# Designing a nanobody against MreB

The target was the rod shape-determining protein MreB from Alteromonadales, possibly just one domain of it.

Target sequence: MLKWIQKKFAPVLYVQIWEDKLKVTDIKTKQTYEDVPLLALQSTKSGKKVIAAIGKEANELTSPDIQVINPFSHPRLLFSDFHVGEKILQHAFSTFYKGKFLKLTPKTVIHPMEKTEGGLL

Starting nanobody, numbered sequentially along the chain: QVQLVESGGGLVQAGGSLRLSCAASGSIFRILPEGWYRQAPGKQRELVAVILDDGWRHYADSVEGRSTISSDNAKNTVYLQLSSLKPEDTAVYYCNALIQESRDSGDDDDYWGQGTQVTVSS

Folding the sequences together gives this model.
Amino acid sequence: MLKWIQKKFAPVLYVQIWEDKLKVTDIKTKQTYEDVPLLALQSTKSGKKVIAAIGKEANELTSPDIQVINPFSHPRLLFSDFHVGEKILQHAFSTFYKGKFLKLTPKTVIHPMEKTEGGLL
Amino acid sequence: QVQLVESGGGLVQAGGSLRLSCAASGSIFRILPEGWYRQAPGKQRELVAVILDDGWRHYADSVEGRSTISSDNAKNTVYLQLSSLKPEDTAVYYCNALIQESRDSGDDDDYWGQGTQVTVSS
Repeated sequence: MLKWIQKKFAPVLYVQIWEDKLKVTDIKTKQTYEDVPLLALQSTKSGKKVIAAIGKEANELTSPDIQVINPFSHPRLLFSDFHVGEKILQHAFSTFYKGKFLKLTPKTVIHPMEKTEGGLL
Repeated sequence: QVQLVESGGGLVQAGGSLRLSCAASGSIFRILPEGWYRQAPGKQRELVAVILDDGWRHYADSVEGRSTISSDNAKNTVYLQLSSLKPEDTAVYYCNALIQESRDSGDDDDYWGQGTQVTVSS
């Protein structure tokens, strides 16, 4: 039953990654998410880091207690910070669950648009 | 300039079959996911069938068992075979492809055909 529901209702997400752009397309609906792949971490007084912004809004933060990370900027690796990359992808995917009762694991296909020559990805 | 051109629509009696074709032309480096969508009057556009670049296929429930999507990469053409057609299949059918026009990361636009009418009479 869950496999039947998963196949029938889970979104199919096509993910395109550039150094400076992340685009996610729901193949069933053609709804898209497109933003810069930036995550802003804000240091608290206790030394903990919390997410302050994701996407282009992260680029607008210029406080000394804020670190902006692009996990896709490494010249030879698809992502240089797996945890930050995962958070950015989870944020993008969340836009496809709005208004849905059951949050199914999507089928995803990831296509790097750069760094594909010479098998560096 | 990339263009998608659909053909094969028309009027058919219930129980009949149609084969829709979508030919892509222009500056094409790589064709990514390709699919067929349809829109009946007063309804939202819905997926009919999609084929991914790894060969994985997905069909809407309403046409599963009655449809086959296939591709001919040598001709840059995607086909949708519809059989056991019902009046509920009446709609405009649109071809869609996500096409990379050059090897460099420039153009990755979503392309749509102009649509082809399928009308199923009872």

Every structure and binding effect here is a computed prediction, and none was measured.

## The CDR loops and the target's strands

With proline 33 to leucine and histidine 58 to tyrosine in place, the binder was predicted to bind far worse than the starting design. Pro33 in CDR1 had rested against the target's Tyr14, and His58 in CDR2 against its Lys28. The variant could not be placed reliably, leaving the responsible mutation unclear.

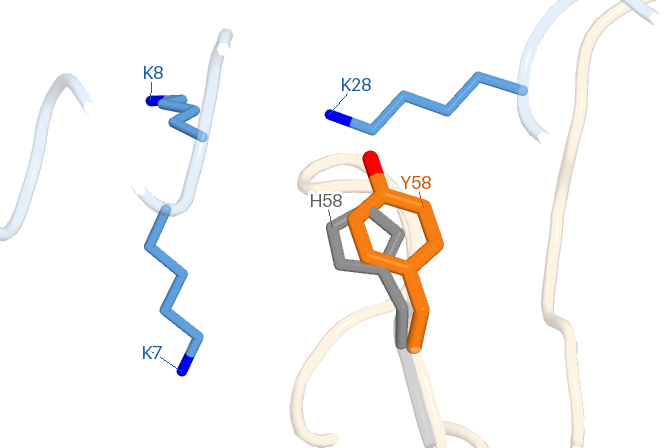
Histidine 58 to tyrosine, overlaid on the earlier pose near target Lys7, Lys8 and Lys28, with the old side chain gray, the new one orange and target residues blue. Each close-up shows one of several predicted models, with close polar atoms joined by dashes; the discussion ignores those that don't recur across predictions.

Glutamine 100 to phenylalanine and arginine 103 to lysine, both in CDR3, lowered the predicted affinity. Gln100 had only grazed the target's Met113, and Arg103 had no consistent partner. Such sparse contacts did not explain why the binding pose became uncertain.

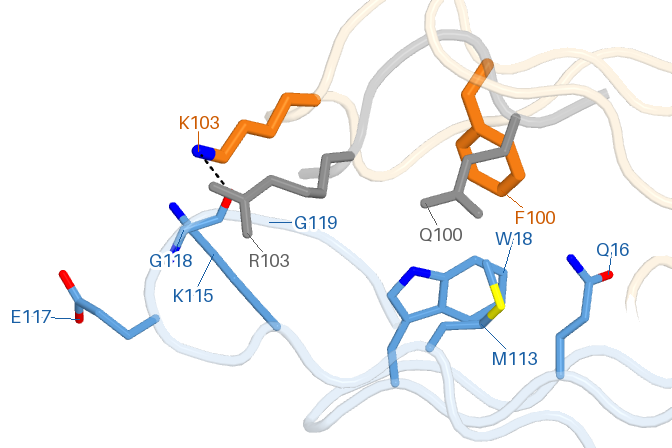
Glutamine 100 to phenylalanine and arginine 103 to lysine, with target residues including Gln16, Trp18 and Met113.

For valine 50 to threonine with leucine 98 to methionine, predicted binding stayed about level. Threonine, similar in shape to valine, kept the contact with the target's Ile27. Leu98 had brushed the target's Tyr14 and Gln16, while the flexible Met98 settled against Tyr14. The starting design remained the running best.

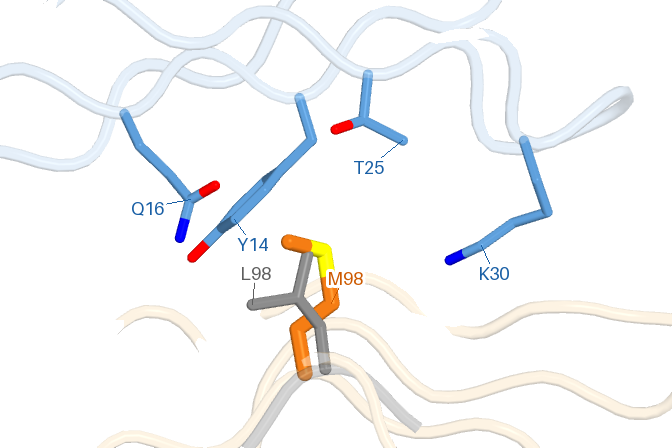
Leucine 98 to methionine beside target Tyr14, Gln16, Thr25 and Lys30.

Once arginine 30 to leucine and aspartate 108 to phenylalanine were in the sequence, computed affinity was lower. Arg30 had skimmed the target's His111, and Asp108 had lain against its Trp18. An aromatic ring might seem a natural partner for tryptophan, but no dependable pose emerged to support that pairing.

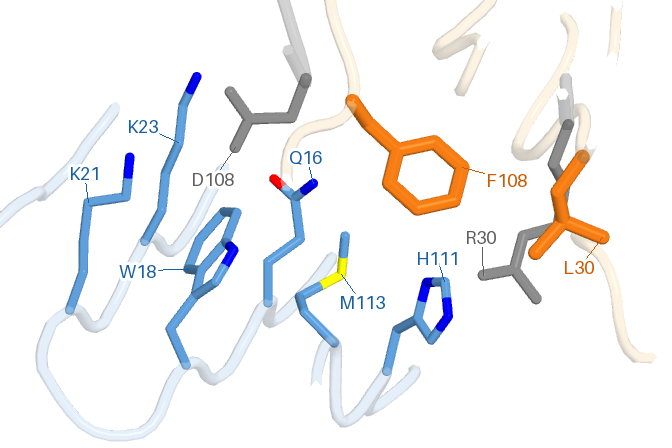
Aspartate 108 to phenylalanine and arginine 30 to leucine, with target residues including Trp18, Lys23 and His111.

The variant combining proline 33 to leucine with aspartate 110 to valine was expected to bind less strongly. Pro33 had touched the target's Tyr14, and Asp110 had formed a salt bridge with its Lys30. Valine cannot pair with a charge, which may have contributed, although the pose was too uncertain to tell.

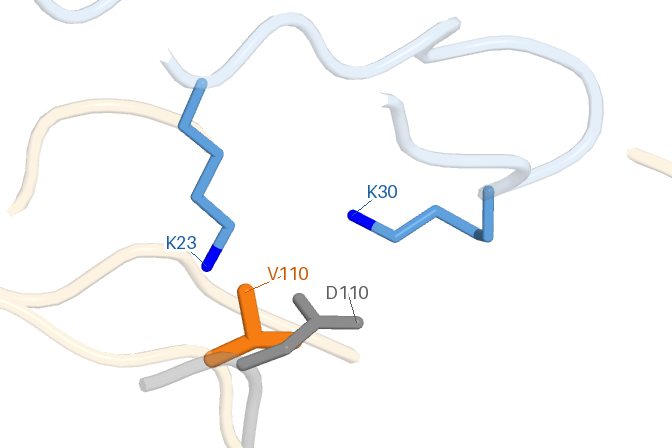
Aspartate 110 to valine, overlaid on the earlier pose near target Lys23 and Lys30.

Leucine 32 to tyrosine and tryptophan 56 to arginine came next, and modelled binding dropped sharply. Leu32 had sat against the target's Tyr14 and His111, and Trp56 against its Val12 and Lys107. No reliable pose remained. Trading a broad ring for a positive charge beside a lysine was one plausible cause.

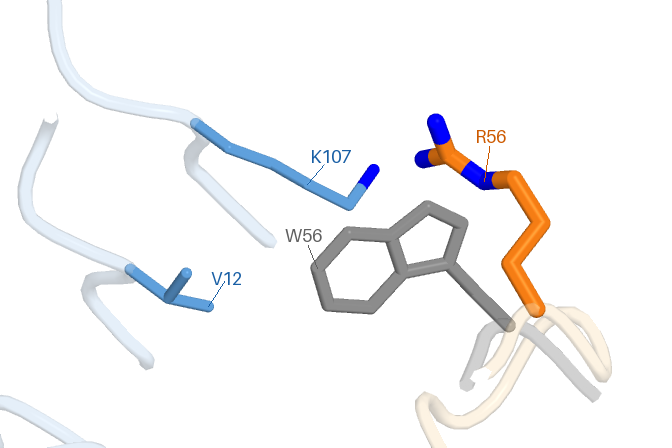
Tryptophan 56 to arginine, overlaid on the earlier pose near target Val12 and Lys107.

With arginine 30 to tyrosine and aspartate 53 to glutamate, the binder was predicted to bind worse. Both original residues had been marginal, with Arg30 near the target's His111 and Asp53 near its Tyr14 and His111. These light contacts offered no clear reason for the variant's uncertain placement.

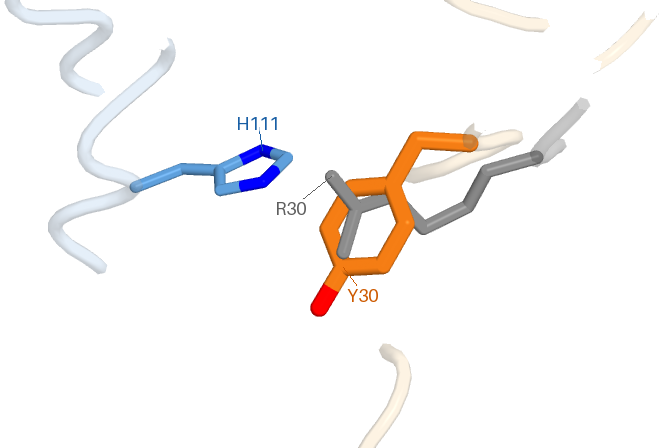
Arginine 30 to tyrosine near target His111.

Leucine 32 to valine and histidine 58 to arginine made for a weaker predicted binder, again without a trustworthy pose. Valine had less reach than Leu32 toward the target's Tyr14 and His111. Arginine put a positive charge where His58 had met the target's Lys28, so repulsion was possible. The starting design was still the running best.

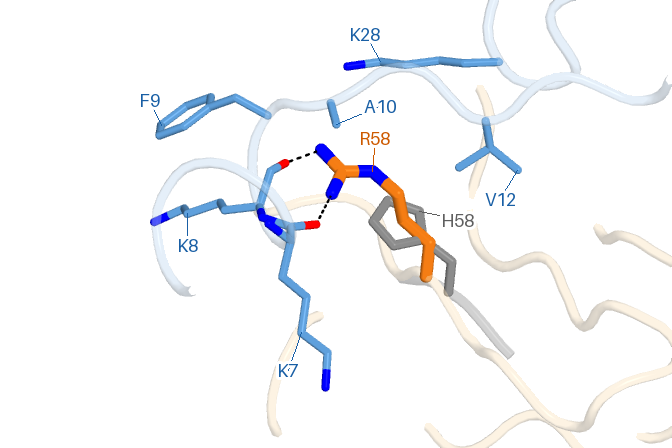
Histidine 58 to arginine, with target residues including Lys7, Lys8, Val12 and Lys28.

## Around the target's Tyr14 and Trp18

For leucine 52 to tryptophan with glutamine 100 to leucine, predicted binding moved steeply upward. Leu52 had only just reached the target's Lys107 and Val109, whereas Trp52 spread across its Tyr14, Ile27 and Val109. Leu100 turned a glancing contact with the target's Met113 into a close one.

Both mutations put nonpolar surface against nonpolar surface, a likely source of the gain, though their shares could not be separated. This variant became the running best.

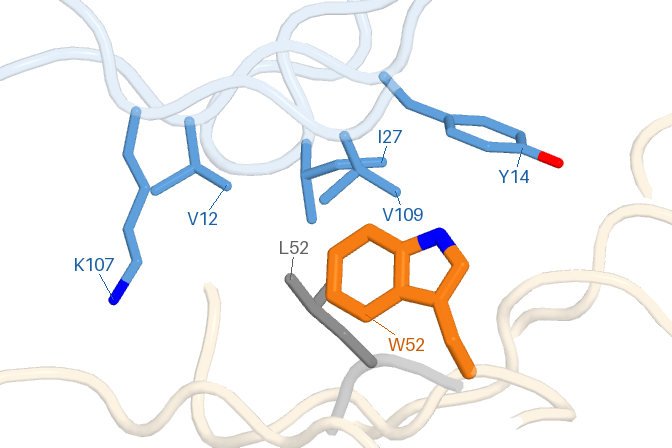
Leucine 52 to tryptophan among target Val12, Tyr14, Ile27, Lys107 and Val109.

Once proline 33 to leucine and glycine 106 to arginine were added, predicted affinity was higher. Gly106 had made backbone hydrogen bonds to the target's Trp18 and Lys21. Arg106 kept the one to Lys21 and added a salt bridge to the target's Asp20. Leu33 only brushed the target's Tyr14 and Ile27, where proline had sat firmly on Tyr14.

The new charge pair seemed the likelier benefit, and the earlier losses involving Leu33 evidently did not rule it out in every setting. Both mutations joined the running best.

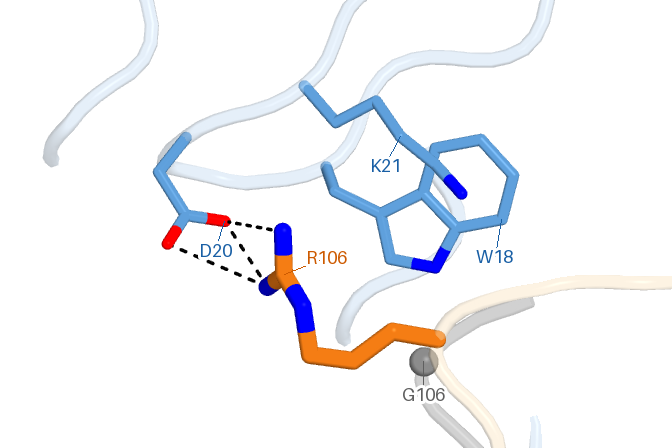
Glycine 106 to arginine beside target Trp18, Asp20 and Lys21.

The variant with tryptophan 52 to alanine and aspartate 108 to glycine was expected to bind about as strongly as the running best. Ala52 lost the contacts with the target's Tyr14, Ile27 and Val109. Gly108 gave up a hydrogen bond to the target's Gln16 and a salt bridge to its Lys23.

Other binder residues may have compensated: Leu33 closed onto the target's Tyr14, Asp53 hydrogen bonded to its His111, and Trp56 met its Ile27. Neither mutation was kept.

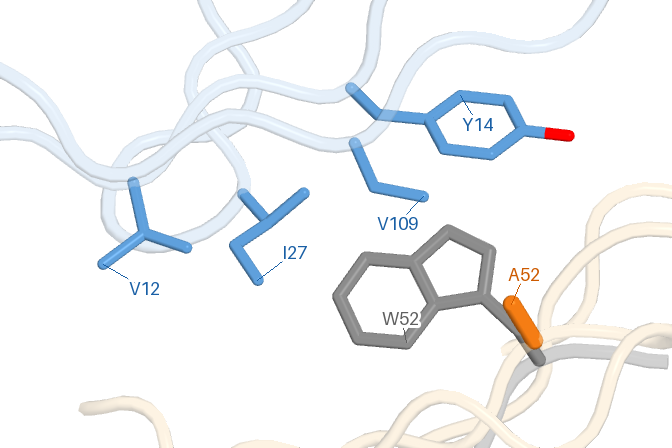
Tryptophan 52 to alanine near target Val12, Tyr14, Ile27 and Val109.

When histidine 58 to phenylalanine and arginine 106 to aspartate were tried, modelled binding fell steeply. His58 had by now been resting on the target's Val12, and Arg106 had engaged its Asp20 and Lys21. Neither replacement held a steady contact. The pose shifted, separating binder Asp61 from the target's Lys8 and binder Asp107 from its Lys21. A negative charge facing the target's Asp20 may have helped dislodge the loop.

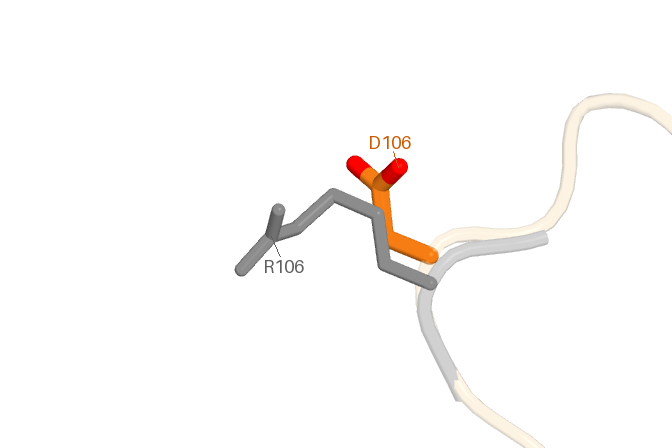
Arginine 106 to aspartate, with the old binder overlaid on the new pose and no target residue close enough to draw.

With leucine 98 to threonine and arginine 106 to phenylalanine in place, the binder was predicted to bind worse. The smaller Thr98 left the target's Tyr14 and merely grazed its Lys30. Phe106 lay against the target's Asp20 and Lys21 and kept the backbone hydrogen bond, but could not form the salt bridge. These losses apparently outweighed a firmer contact between binder Leu33 and target Tyr14.

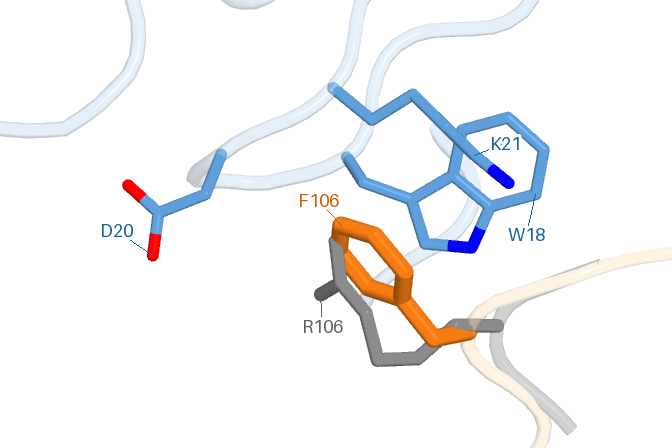
Arginine 106 to phenylalanine beside target Trp18, Asp20 and Lys21.

Leucine 98 to phenylalanine and aspartate 108 to asparagine reduced the computed affinity. Phe98 kept the target's Tyr14 and reached its Gln16, and binder Leu32 and Leu33 also gained contacts. However, neutral Asn108 lost the bonds to the target's Gln16 and Lys23, and binder Asp107 lost its salt bridge to the target's Lys21.

Glycine at 108 had been tolerated in another pairing, so losing that charge was probably not the whole explanation. The running best was unchanged.

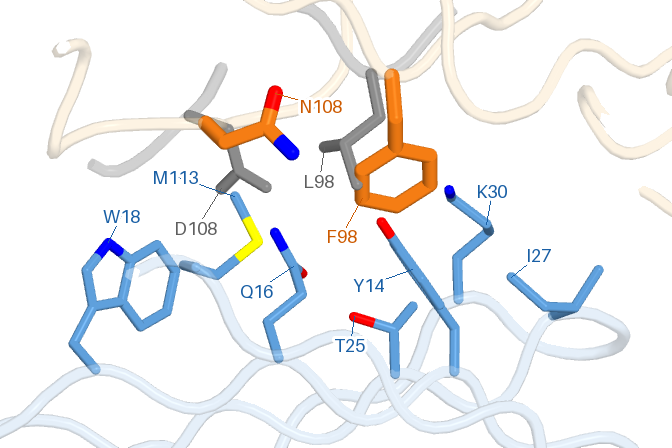
Aspartate 108 to asparagine and leucine 98 to phenylalanine, with target residues including Tyr14, Gln16 and Trp18.

## From the target's Lys30 to its His111

For valine 50 to isoleucine with asparagine 96 to arginine, predicted binding went sharply downward. Val50 had lightly touched the target's Ile27, and Asn96 had hydrogen bonded to its Lys30. The variant had no dependable pose. Replacing a lysine's hydrogen bond partner with a long, positive side chain looked more disruptive than the small change at 50.

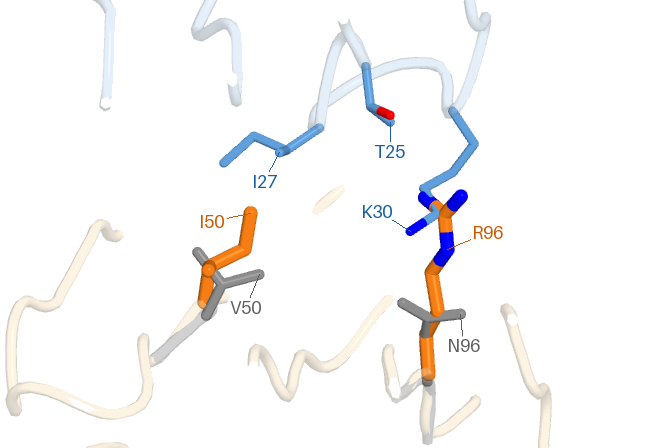
Asparagine 96 to arginine and valine 50 to isoleucine, overlaid on the earlier pose near target Thr25, Ile27 and Lys30.

Once aspartate 53 to glutamine and leucine 98 to isoleucine were introduced, predicted affinity was essentially unchanged. Gln53 hydrogen bonded to the target's His111, where aspartate had lacked a steady partner, and Ile98 preserved leucine's contact with the target's Tyr14. The extra bond brought no evident gain, and neither mutation was carried forward.

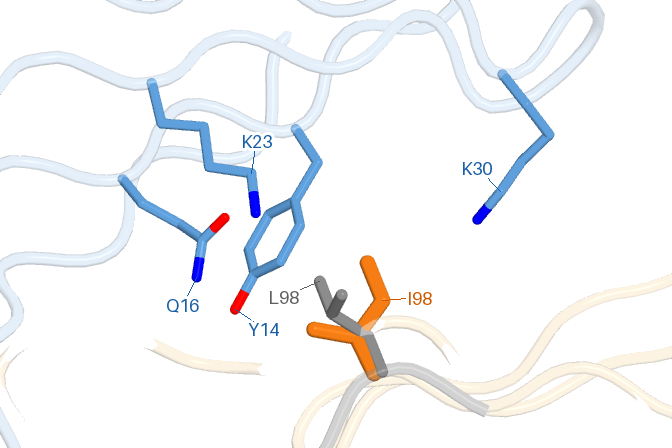
Leucine 98 to isoleucine beside target Tyr14, Gln16, Lys23 and Lys30.

The variant with leucine 32 to isoleucine and tryptophan 52 to arginine was expected to bind far less strongly. Ile32 lost leucine's faint contacts, and Arg52 left the target's Tyr14, Ile27 and Val109 for its Leu104. As the pose shifted, binder His58 and Leu98 came away from the target's Val12 and Tyr14. Since alanine had been tolerated at 52, a charge on this nonpolar patch seemed a likelier problem than the missing ring.

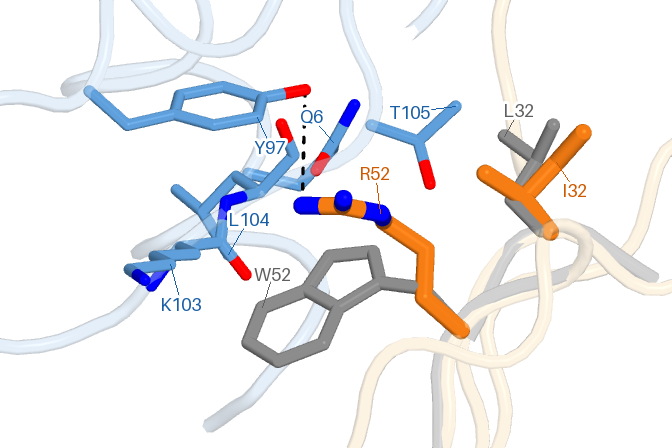
Tryptophan 52 to arginine and leucine 32 to isoleucine, with the old binder overlaid on the new pose and target residues including Lys103, Leu104 and Thr105.

When leucine 32 to aspartate and aspartate 54 to asparagine were tried, modelled binding rose. Like leucine, Asp32 only skimmed the target's Tyr14, Gln16, His111 and Met113. Asn54 settled against the target's Leu120, where aspartate had made no steady contact, and binder Leu33 closed onto the target's Tyr14. A neutral amide may sit more easily beside leucine than a charge does, though neither mutation was tested alone. Both were kept.

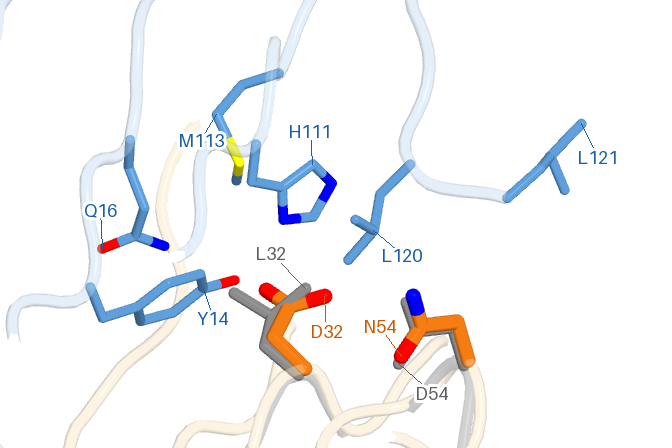
Leucine 32 to aspartate and aspartate 54 to asparagine, with target residues including Tyr14, His111, Met113 and Leu120.

## The whole interface

That variant was the best overall, carrying Asp32, Leu33, Trp52, Asn54, Leu100 and Arg106. It had a confidently modelled interface and was predicted to bind far better than the starting design.

Final sequence: QVQLVESGGGLVQAGGSLRLSCAASGSIFRIDLEGWYRQAPGKQRELVAVIWDNGWRHYADSVEGRSTISSDNAKNTVYLQLSSLKPEDTAVYYCNALILESRDSRDDDDYWGQGTQVTVSS

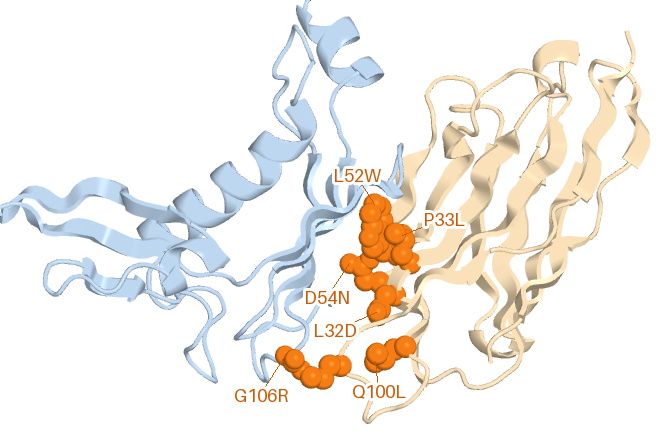
The final complex, with the target pale blue, the binder pale orange and side chains that differ from the start as orange spheres.

The predictions favored nonpolar cover for the target's Val12, Tyr14, Ile27, Val109 and Leu120. Binder Leu33, Trp52, Trp56 and Leu98 supplied much of it, helped by Leu47, Asn54 and His58. Position 98 accepted leucine, isoleucine or methionine, while variants with threonine or phenylalanine fared worse. Trp52 and Leu100 arrived with the largest gain, but Trp52 proved replaceable in one pairing and Leu100 was not among the final design's main contacts.

Around that patch, the predictions favored complementary charges. Binder Arg106 paired with the target's Asp20 and Glu114, binder Asp107 and Asp108 served its Lys21 and Lys23, and binder Glu64 met its Lys7. The target's Lys30 was held by a hydrogen bond from Asn96, a salt bridge from Asp110, and the rings of Tyr37 and Trp112, all on the binder.

With the caveat that every mutation came in a pair, the predictions argued against arginine at binder positions 52, 56, 58 and 96, against replacing His58 with tyrosine or phenylalanine, and against giving up the charge of Arg106 or Asp110.